Engineer: The site on this DUF3783 domain-containing protein from Anaerocolumna is mostly loop, with methionine and aromatic side chains among charged ones. How does a nanobody cover the greasy parts while accommodating the charges? Both chains are numbered sequentially, without an antibody scheme.

Target: MKETIVLFNIPVREKRLKIGKALLPLGIAVKAADKKDYLQSIDYLAGYKDMSGIKDIYDGSELEGEMIVMAGLSGAKMETVLTALKKAGVQKTCLKAVLTDTNRFWTAPELYEELIKEYNKMNEQP

Starting nanobody: DVQLQESGGGLVQAGGSLRLSCAASGSTVSNGMWGWWRQAPGKEREFVARIAVPRGTLLADSVKGRFTISIDSAENTLALQMNRLKPEDTAVYYCFAGDGNQYWGQGTQVTVSS

A model of the two together, with the target as the first chain:
Amino acid sequence: MKETIVLFNIPVREKRLKIGKALLPLGIAVKAADKKDYLQSIDYLAGYKDMSGIKDIYDGSELEGEMIVMAGLSGAKMETVLTALKKAGVQKTCLKAVLTDTNRFWTAPELYEELIKEYNKMNEQP
Amino acid sequence: DVQLQESGGGLVQAGGSLRLSCAASGSTVSNGMWGWWRQAPGKEREFVARIAVPRGTLLADSVKGRFTISIDSAENTLALQMNRLKPEDTAVYYCFAGDGNQYWGQGTQVTVSS
């Protein structure tokens, strides 16, 4: 499985380039998803195109915030990537996920909604 | 390994209905993604519908309002109810299952006559 980072709703080009630059020495592919492709599965957007894509165009709302999906990374490399993302200006408000056997077939809006539910659950303490 | 077997295809007049079924063995339909793709002669395989358990359903624009997808977890089967069929729906319909790996059925022919 190729090591890949997929960026969702990071509209500022300079920020995307900074992320790519930070990850390039690690040999990690960086892909920026386009909202028009949000009907595709996460793994399709990450480059795992073994199944046919969906030809219809997503015409819904953009995600409410930034999201990054990390695919194919070892645990040690995951920590290095998270550090590099922080140095590139990715803030804690950016939701981050690992691609799993469960979520790889979800769409970006579906994954984002799950991540926001988990984030809210963890931060419901008084 | 998962094995998928489609059934329910056939010849039907335009405006009619068919129900396709896909039986899975070796894994459950209650986890992962299950769906239907179709391929008409001379065309690429195209998306029809899928369920990503537990998230929900997605249908191609061309079949919305006419097709319904469902899972029977107890029978480990995926179904596609096809109503108001059109000649443009004529294709081989393939069941797909994804649970980290990808599995395809052999296909079932649906022919819609005008």
């Amino acid at each position: 499985m190729k090591e890949t980072i997929v960026l969702f709703n990071i509209p500022v080009r300079e920020k995307r380039l900074k992320i790519g630059k930070a990850l390039l020495p690690l040999g990690i592919a960086v892909k920026a998803a386009d909202k028009k492709d949000y009907l595709q599965s996460i793994d399709y957007l990450a480059g795992y195109k073994d199944m046919s894509g969906i030809k219809d165009i997503y015409d819904g709302s953009e995600l409410e915030g930034e999201m990054i999906v990390m695919a194919g990374l070892s645990g040690a490399k995951m920590e290095t990537v998270l550090t590099a993302l922080k140095k590139a200006g990715v803030q804690k408000t950016c939701l981050k996920a690992v691609l799993t056997d469960t979520n790889r077939f979800w769409t970006a809006p579906e994954l984002y909604e799950e991540l926001i539910k988990e984030y809210n659950k963890m931060n419901e303490q008084p | 390994d998962v094995q998928l077997q489609e059934s329910g295809g056939g010849l039907v007049q335009a405006g009619g209905s068919l129900r396709l079924s896909c039986a899975a063995s070796g894994s459950t339909v209650s986890n992962g993604m299950w769906g239907w793709w179709r391929q008409a002669p001379g065309k690429e395989r195209e998306f029809v519908a899928r369920i990503a358990v537990p998230r929900g359903t997605l249908l191609a624009d061309s079949v919305k309002g006419r097709f319904t997808i469902s899972i029977d977890s107890a029978e480990n089967t995926l179904a596609l109810q096809m109503n108001r069929l059109k000649p443009e729906d004529t294709a081989v319909y393939y069941c797909f299952a994804g649970d980290g790996n990808q599995y395809w059925g052999q296909g079932t022919q649906v022919t819609v006559s005008s």

Analyst: All structures and outcomes here are computed, and none is measured. At the start, the binder's M33, W37 and F96 lie against target M51, while its framework F47 and D61 meet target I54 and D56. CDR2 reaches target W106 and the helix bearing E110, and CDR3 meets target D50 and R104.

Engineer: The first round pairs R50E with G98V. Binder R50 has a salt bridge to target E110, and G98 grazes target F105. What happens?

Analyst: The pair is computed to be strongly unfavorable, with no reliable placement of the binder. Glutamate would face another acid, a plausible cause, though valine may also crowd the site.

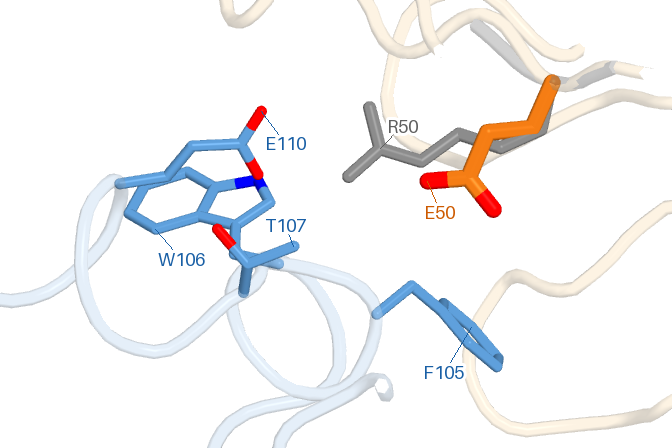
R50E overlaid on the earlier pose near target F105, W106 and E110, with the old side chain gray, the new one orange and target residues blue. Dashes in these pictures mark polar contacts in a single prediction; the text goes by what most predictions agree on, which may be fewer bonds.

Engineer: What about R50H with L58I? Binder R50 bridges to target E110, and L58 rests on target L39.

Analyst: That is far inferior by the score, and the binding mode is uncertain. Histidine is shorter and mostly neutral, so it probably cannot keep the bridge. Isoleucine's share is unknown.

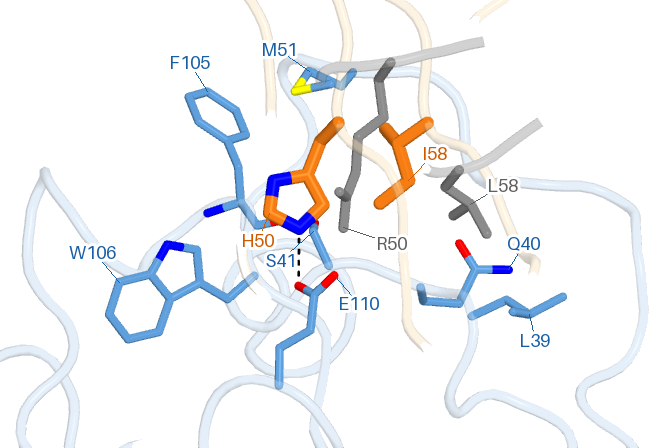
R50H and L58I near target L39, F105 and E110.

Engineer: Next come M33A and R55P. In CDR1, M33 touches target M51 and F105. In CDR2, R55 lies against target W106, E110 and E114, hydrogen bonds to E110's backbone, and forms salt bridges with E113 and E114, close to the like-charged K117.

Analyst: This is computed to be favorable and becomes the best design so far. A33 keeps the contact with F105, and P55 those with W106 and E110. Binder R50 gains a hydrogen bond to target F105's backbone, binder P54 meets target W106, and binder W37 meets target S52. Smaller side chains may allow closer seating that outweighs the lost bridges, but neither edit is isolated.

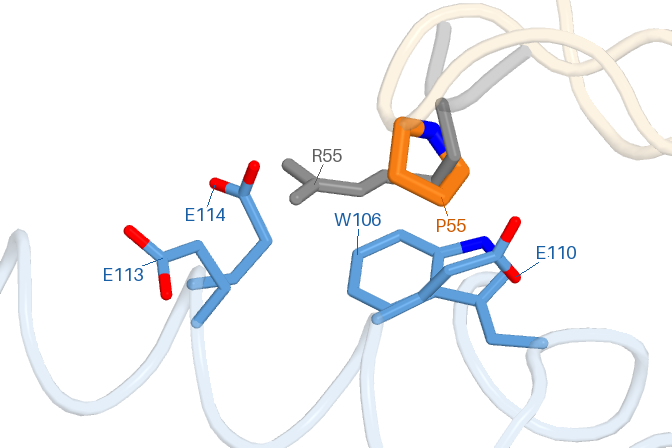
R55P beside target W106, E110, E113 and E114.

Engineer: Building on that, how do G98A and Q102S fare? Binder G98 skims target F105, and Q102 now lies against target M51 and F105.

Analyst: They are far inferior by the score and yield no dependable complex. Serine may be too short to cover that patch, or CDR3 may need glycine's flexibility.

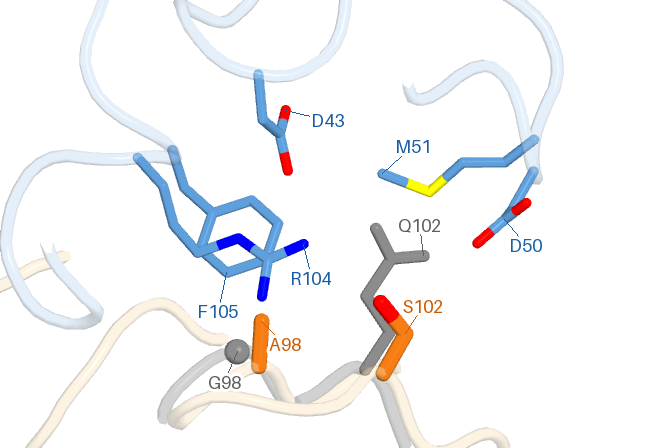
Q102S and G98A near target D50, M51 and F105.

Engineer: Consider P55Y and G100Y. Binder P55 touches target W106 and E110, and G100 makes a backbone hydrogen bond to target R104.

Analyst: The result is computed to be unfavorable, so neither stays. Y55 keeps proline's partners and hydrogen bonds to target E114, Y100 meets target D101, and binder L58 settles against target L39. However, the R104 bond goes, as do binder R50's bond to F105 and P54's contact with W106. The bulky rings may shift the binder off those contacts.

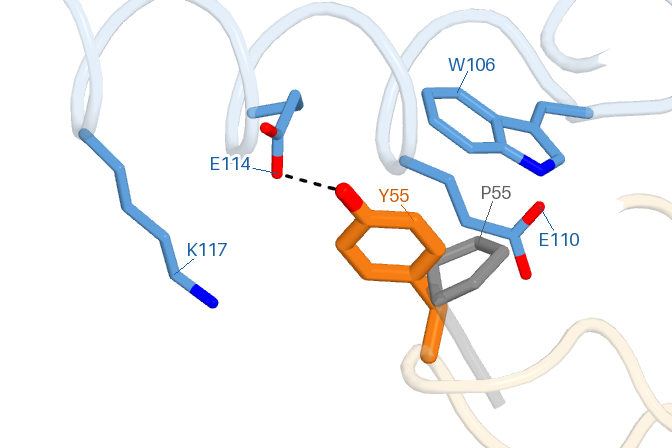
P55Y beside target W106, E110, E114 and K117.

Engineer: And R50L with F96Y? Binder R50 holds target E110 and F105's backbone, while F96 covers target M51 and F105.

Analyst: By the score it is far inferior, with no trustworthy pose. Leucine can make neither of arginine's polar bonds, and tyrosine brings a hydroxyl to a greasy patch. Either could be costly.

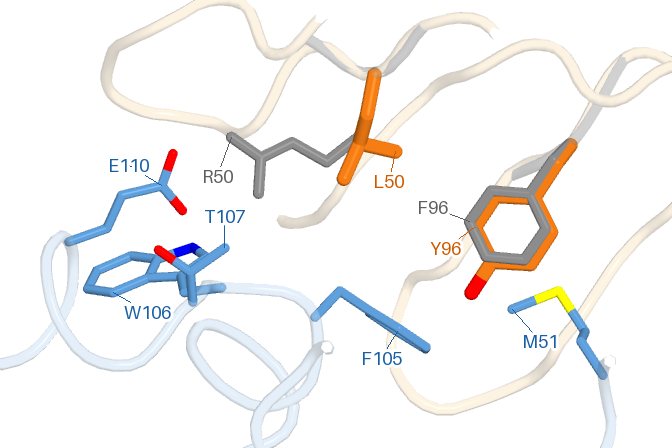
R50L and F96Y overlaid on the earlier pose near target M51, F105 and E110.

Engineer: Take A52L and L58F, both in CDR2. A52 only brushes target W106, and L58 now has faint contact with target L39, I54 and T107.

Analyst: Together they are computed to be very unfavorable, and the binder finds no clear position. One or both side chains may be the wrong shape for the available space.

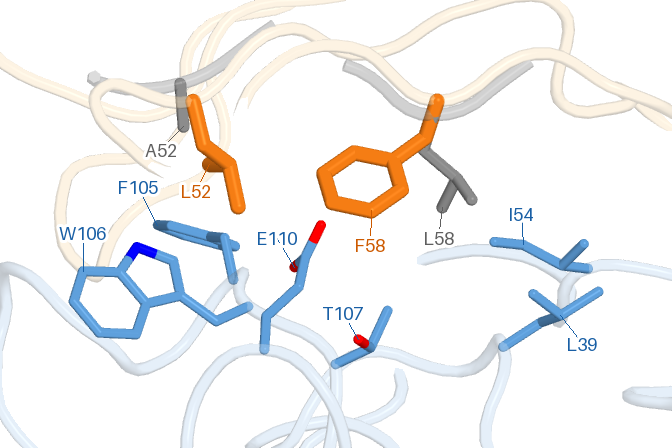
L58F and A52L overlaid on the earlier pose near target L39, I54 and W106.

Engineer: What of A52I with G100K? Binder A52 brushes target W106, and G100's backbone bonds to target R104.

Analyst: This pair is superior by the score and carries forward. I52 sits against W106, while K100 keeps the backbone bond and adds contact with target D101. Binder R50's bond to F105 and P54's contact with W106 are lost, so those losses alone need not sink a design. Better coverage of the tryptophan and a positive charge near an acid could both contribute.

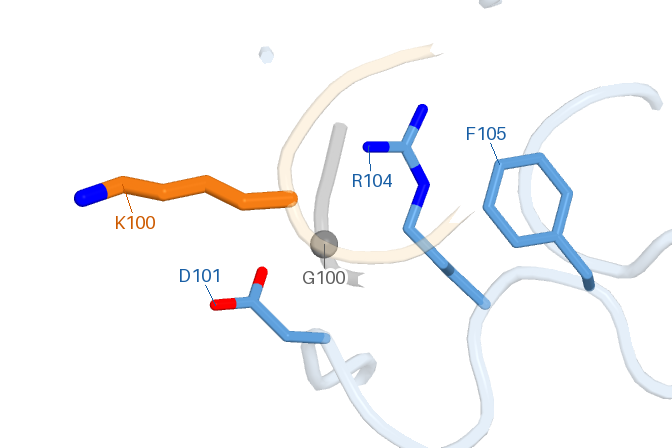
G100K beside target D101, R104 and F105.

Engineer: Then T57P and D99K. Binder T57 grazes target E110, and D99 has a backbone hydrogen bond to target R104.

Analyst: The combination is computed to be favorable, making it the best design so far. P57 has no steady target contact. K99 retains the backbone bond and touches target D101. Binder R50 regains its bond to target F105, which I52 now also reaches, while binder Q102 leaves target M51. Replacing an acid with a base near D101 plausibly helps, and proline may stiffen CDR2.

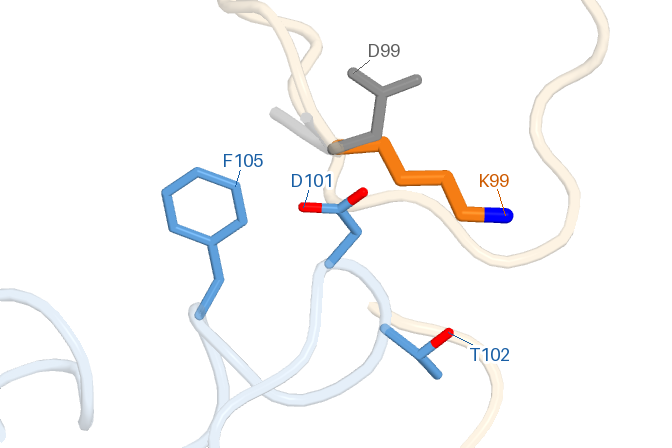
D99K beside target D101, T102 and F105.

Engineer: How about R50K and G98E? Binder R50 bonds to target E110 and F105, and G98 skims F105.

Analyst: They are far inferior by the score, leaving the pose unresolved. Lysine keeps the charge but lacks arginine's reach and broad hydrogen-bonding head. Still, this is another failing pair that removes G98, so the cause is ambiguous.

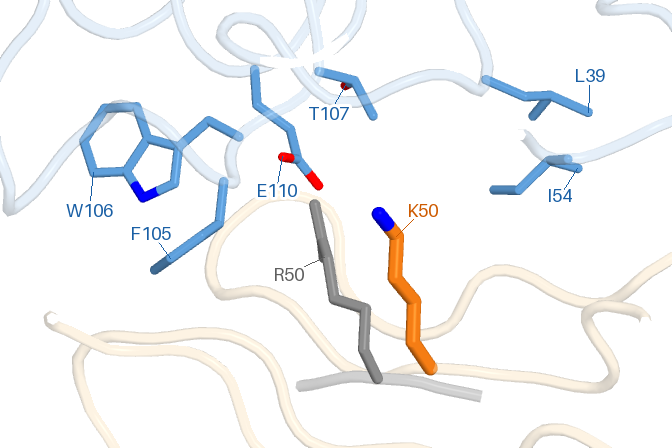
R50K near target F105, W106, T107 and E110.

Engineer: Now N31D and K99F. In CDR1, N31 hardly meets target T102, while K99 touches target D101 and bonds through its backbone to R104.

Analyst: The effect is computed to be strongly unfavorable. D31 makes no lasting contact, F99 only skims target D101, R104 and F105, and binder R50 loses its bond to F105. An aromatic ring probably suits this polar loop poorly, though the added acid may also matter.

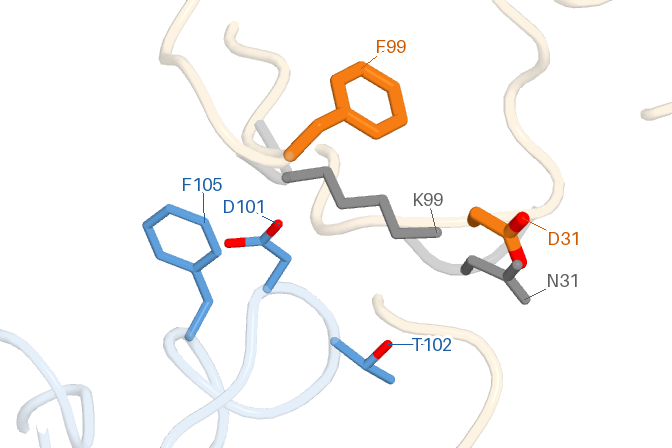
K99F and N31D near target D101, T102 and F105.

Engineer: What follows from P54Y and L58V? Binder P54 lightly touches target W106, and L58 grazes target L39, I54 and T107.

Analyst: A design far inferior by the score, without a credible docking. Such light contacts do not explain it, though losing proline could alter CDR2's shape.

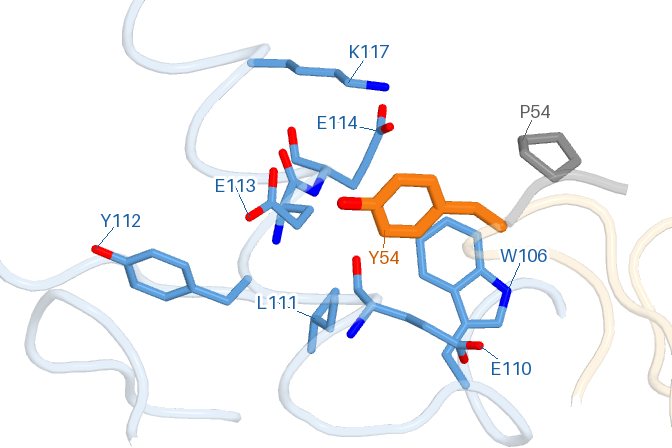
P54Y overlaid on the earlier pose near target W106, E110 and E114.

Engineer: Suppose we take P55L and F96Y. Binder P55 rests on target W106 and E110, and F96 on target M51 and F105.

Analyst: That is computed to be highly unfavorable, and no definite pose emerges. Leucine gives up proline's compact, rigid ring, while the tyrosine hydroxyl is again a suspect.

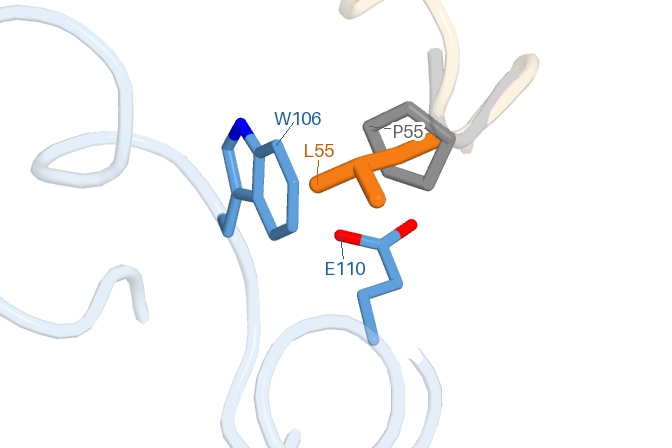
P55L overlaid on the earlier pose beside target W106 and E110.

Engineer: And R50L alongside L58F? Binder R50 bonds to target E110 and F105, and L58 brushes target L39, I54 and T107.

Analyst: The score makes this far inferior, with no secure placement. Both edits have appeared in other failing pairs, and combining them does not separate lost polar bonds from added bulk.

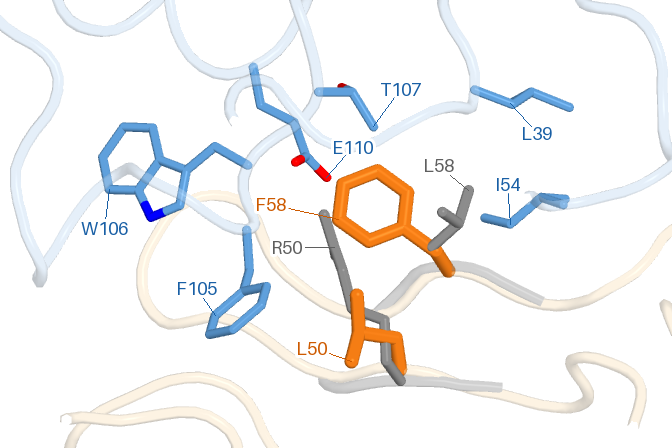
L58F and R50L overlaid on the earlier pose near target L39, F105 and E110.

Engineer: What if L58F comes with K100R? Binder L58 has those same light contacts, and K100 meets target D101 and bonds to R104.

Analyst: It is computed to be markedly unfavorable, and the complex is poorly defined. Arginine preserves the charge, so suspicion leans toward L58F, although K100R is not cleared.

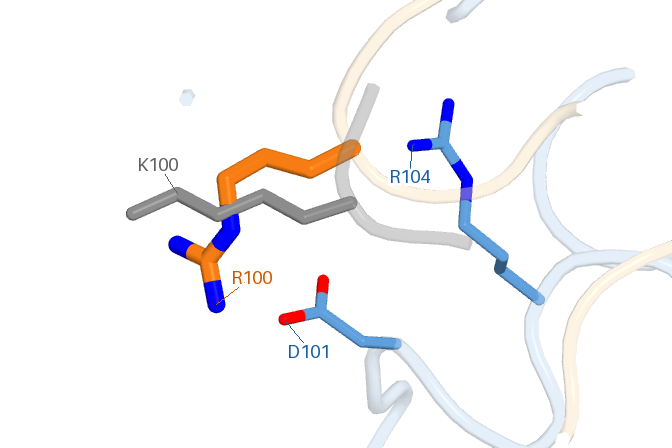
K100R overlaid on the earlier pose beside target D101 and R104.

Engineer: Consider K99L and K100S. Both binder lysines touch target D101 and make backbone bonds to R104.

Analyst: This variant is far inferior by the score and has no convincing pose. Removing both positive charges may weaken the predicted attraction to D101. Earlier designs dock without either lysine, however, so charge is unlikely to be the whole explanation.

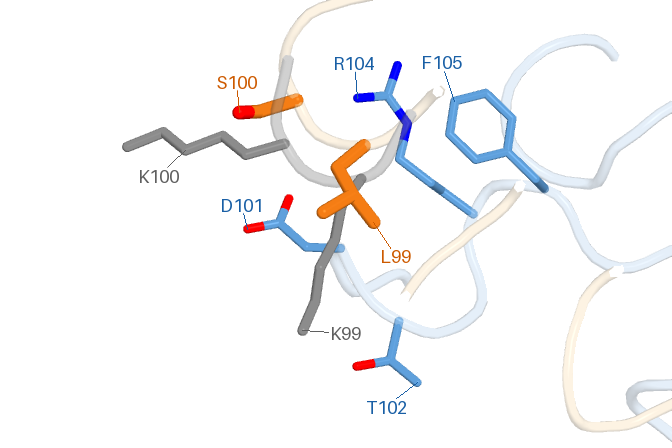
K100S and K99L overlaid on the earlier pose near target D101 and R104.

Engineer: How do A33R and R50P do? Binder A33 sits against target F105, and R50 bonds to that residue's backbone and to E110.

Analyst: They are computed to be very unfavorable, with no reliable arrangement. Arginine probably crowds F105, while proline removes both polar bonds and may distort the binder's strand.

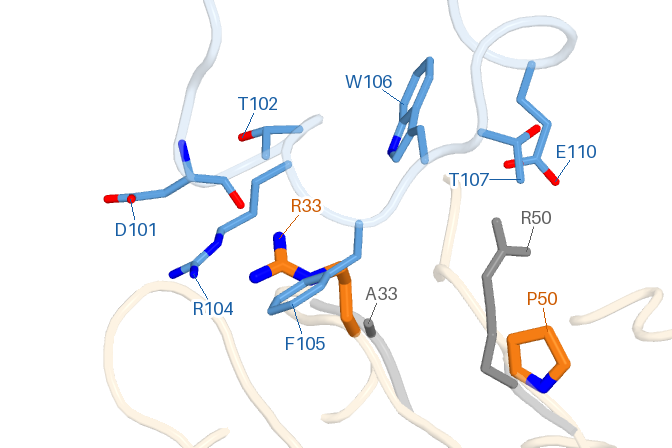
R50P and A33R overlaid on the earlier pose near target F105, W106 and E110.

Engineer: What about L58Y with F96Y? Binder L58 grazes target L39, I54 and T107, and F96 covers target M51 and F105.

Analyst: By the score the pair is far inferior, and the docking is uncertain. Every replacement of L58 has accompanied a large decline, as has every F96Y, so either might be responsible.

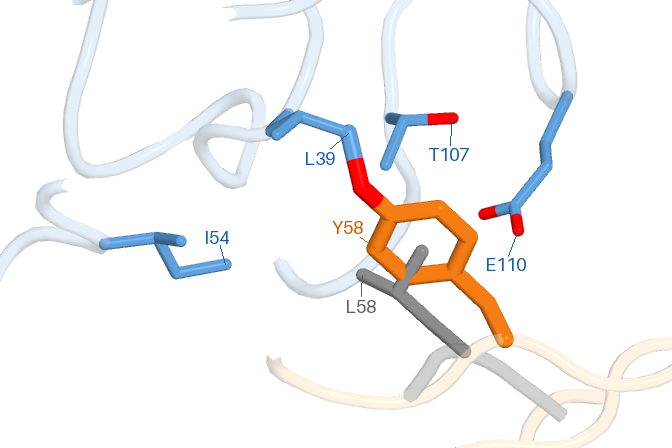
L58Y near target L39, I54, T107 and E110.

Engineer: And I52V with K99L? Binder I52 lies against target F105 and W106, while K99 meets target D101 and bonds to R104.

Analyst: The outcome is computed to be strongly unfavorable. V52 keeps only W106, and L99 just brushes target D101, R104 and F105. Binder R50 loses its bond to F105, and P55 its contact with W106. Valine seems too short to span both rings, and leucine, like phenylalanine, appears to loosen CDR3's hold.

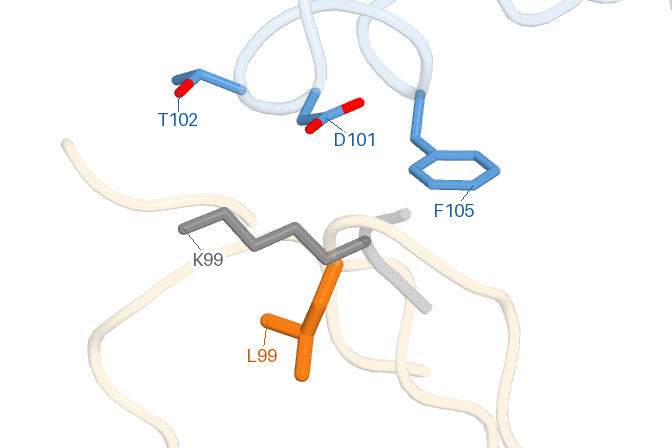
K99L beside target D101, T102 and F105.

Engineer: Which design comes out best overall?

Analyst: The one from round nine, carrying M33A, A52I, R55P, T57P, D99K and G100K. It is far superior to the start by the score, with moderate confidence in its predicted interface.

Final nanobody: DVQLQESGGGLVQAGGSLRLSCAASGSTVSNGAWGWWRQAPGKEREFVARIIVPPGPLLADSVKGRFTISIDSAENTLALQMNRLKPEDTAVYYCFAGKKNQYWGQGTQVTVSS

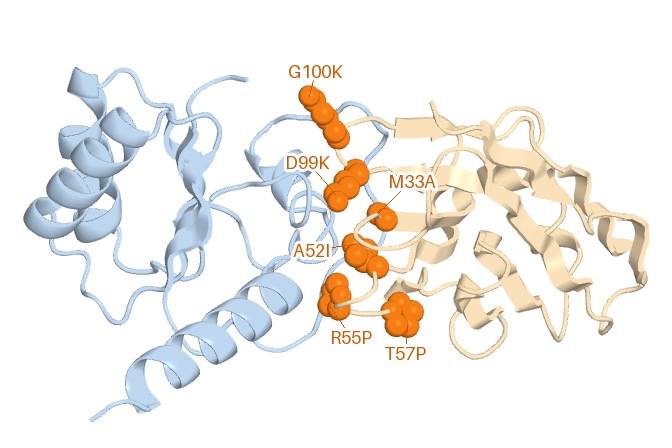
The whole final complex, with the target pale blue, the binder pale orange and side chains that differ from the start as orange spheres.

Engineer: So what does this target want from a binder?

Analyst: The predictions favor close nonpolar cover of target M51, F105 and W106. The binder supplies it with a small A33, a branched I52, a compact P55 and the aromatic W37, F96 and W104. Around that patch, they favor binder R50 reaching target E110 and F105's backbone, and lysines at 99 and 100 beside target D101, with their backbones bonding to target R104. Binder Q102 hydrogen bonds to target D50, while F47 and D61 meet target I54 and D56.

They disfavor replacing binder R50, L58 or G98, adding a hydroxyl at 96, putting greasy side chains at 99, or placing bulk at 33 or 54 and tyrosine or leucine at 55. Every edit comes in a pair, so these preferences are inferences, best supported where a pattern repeats with different partners.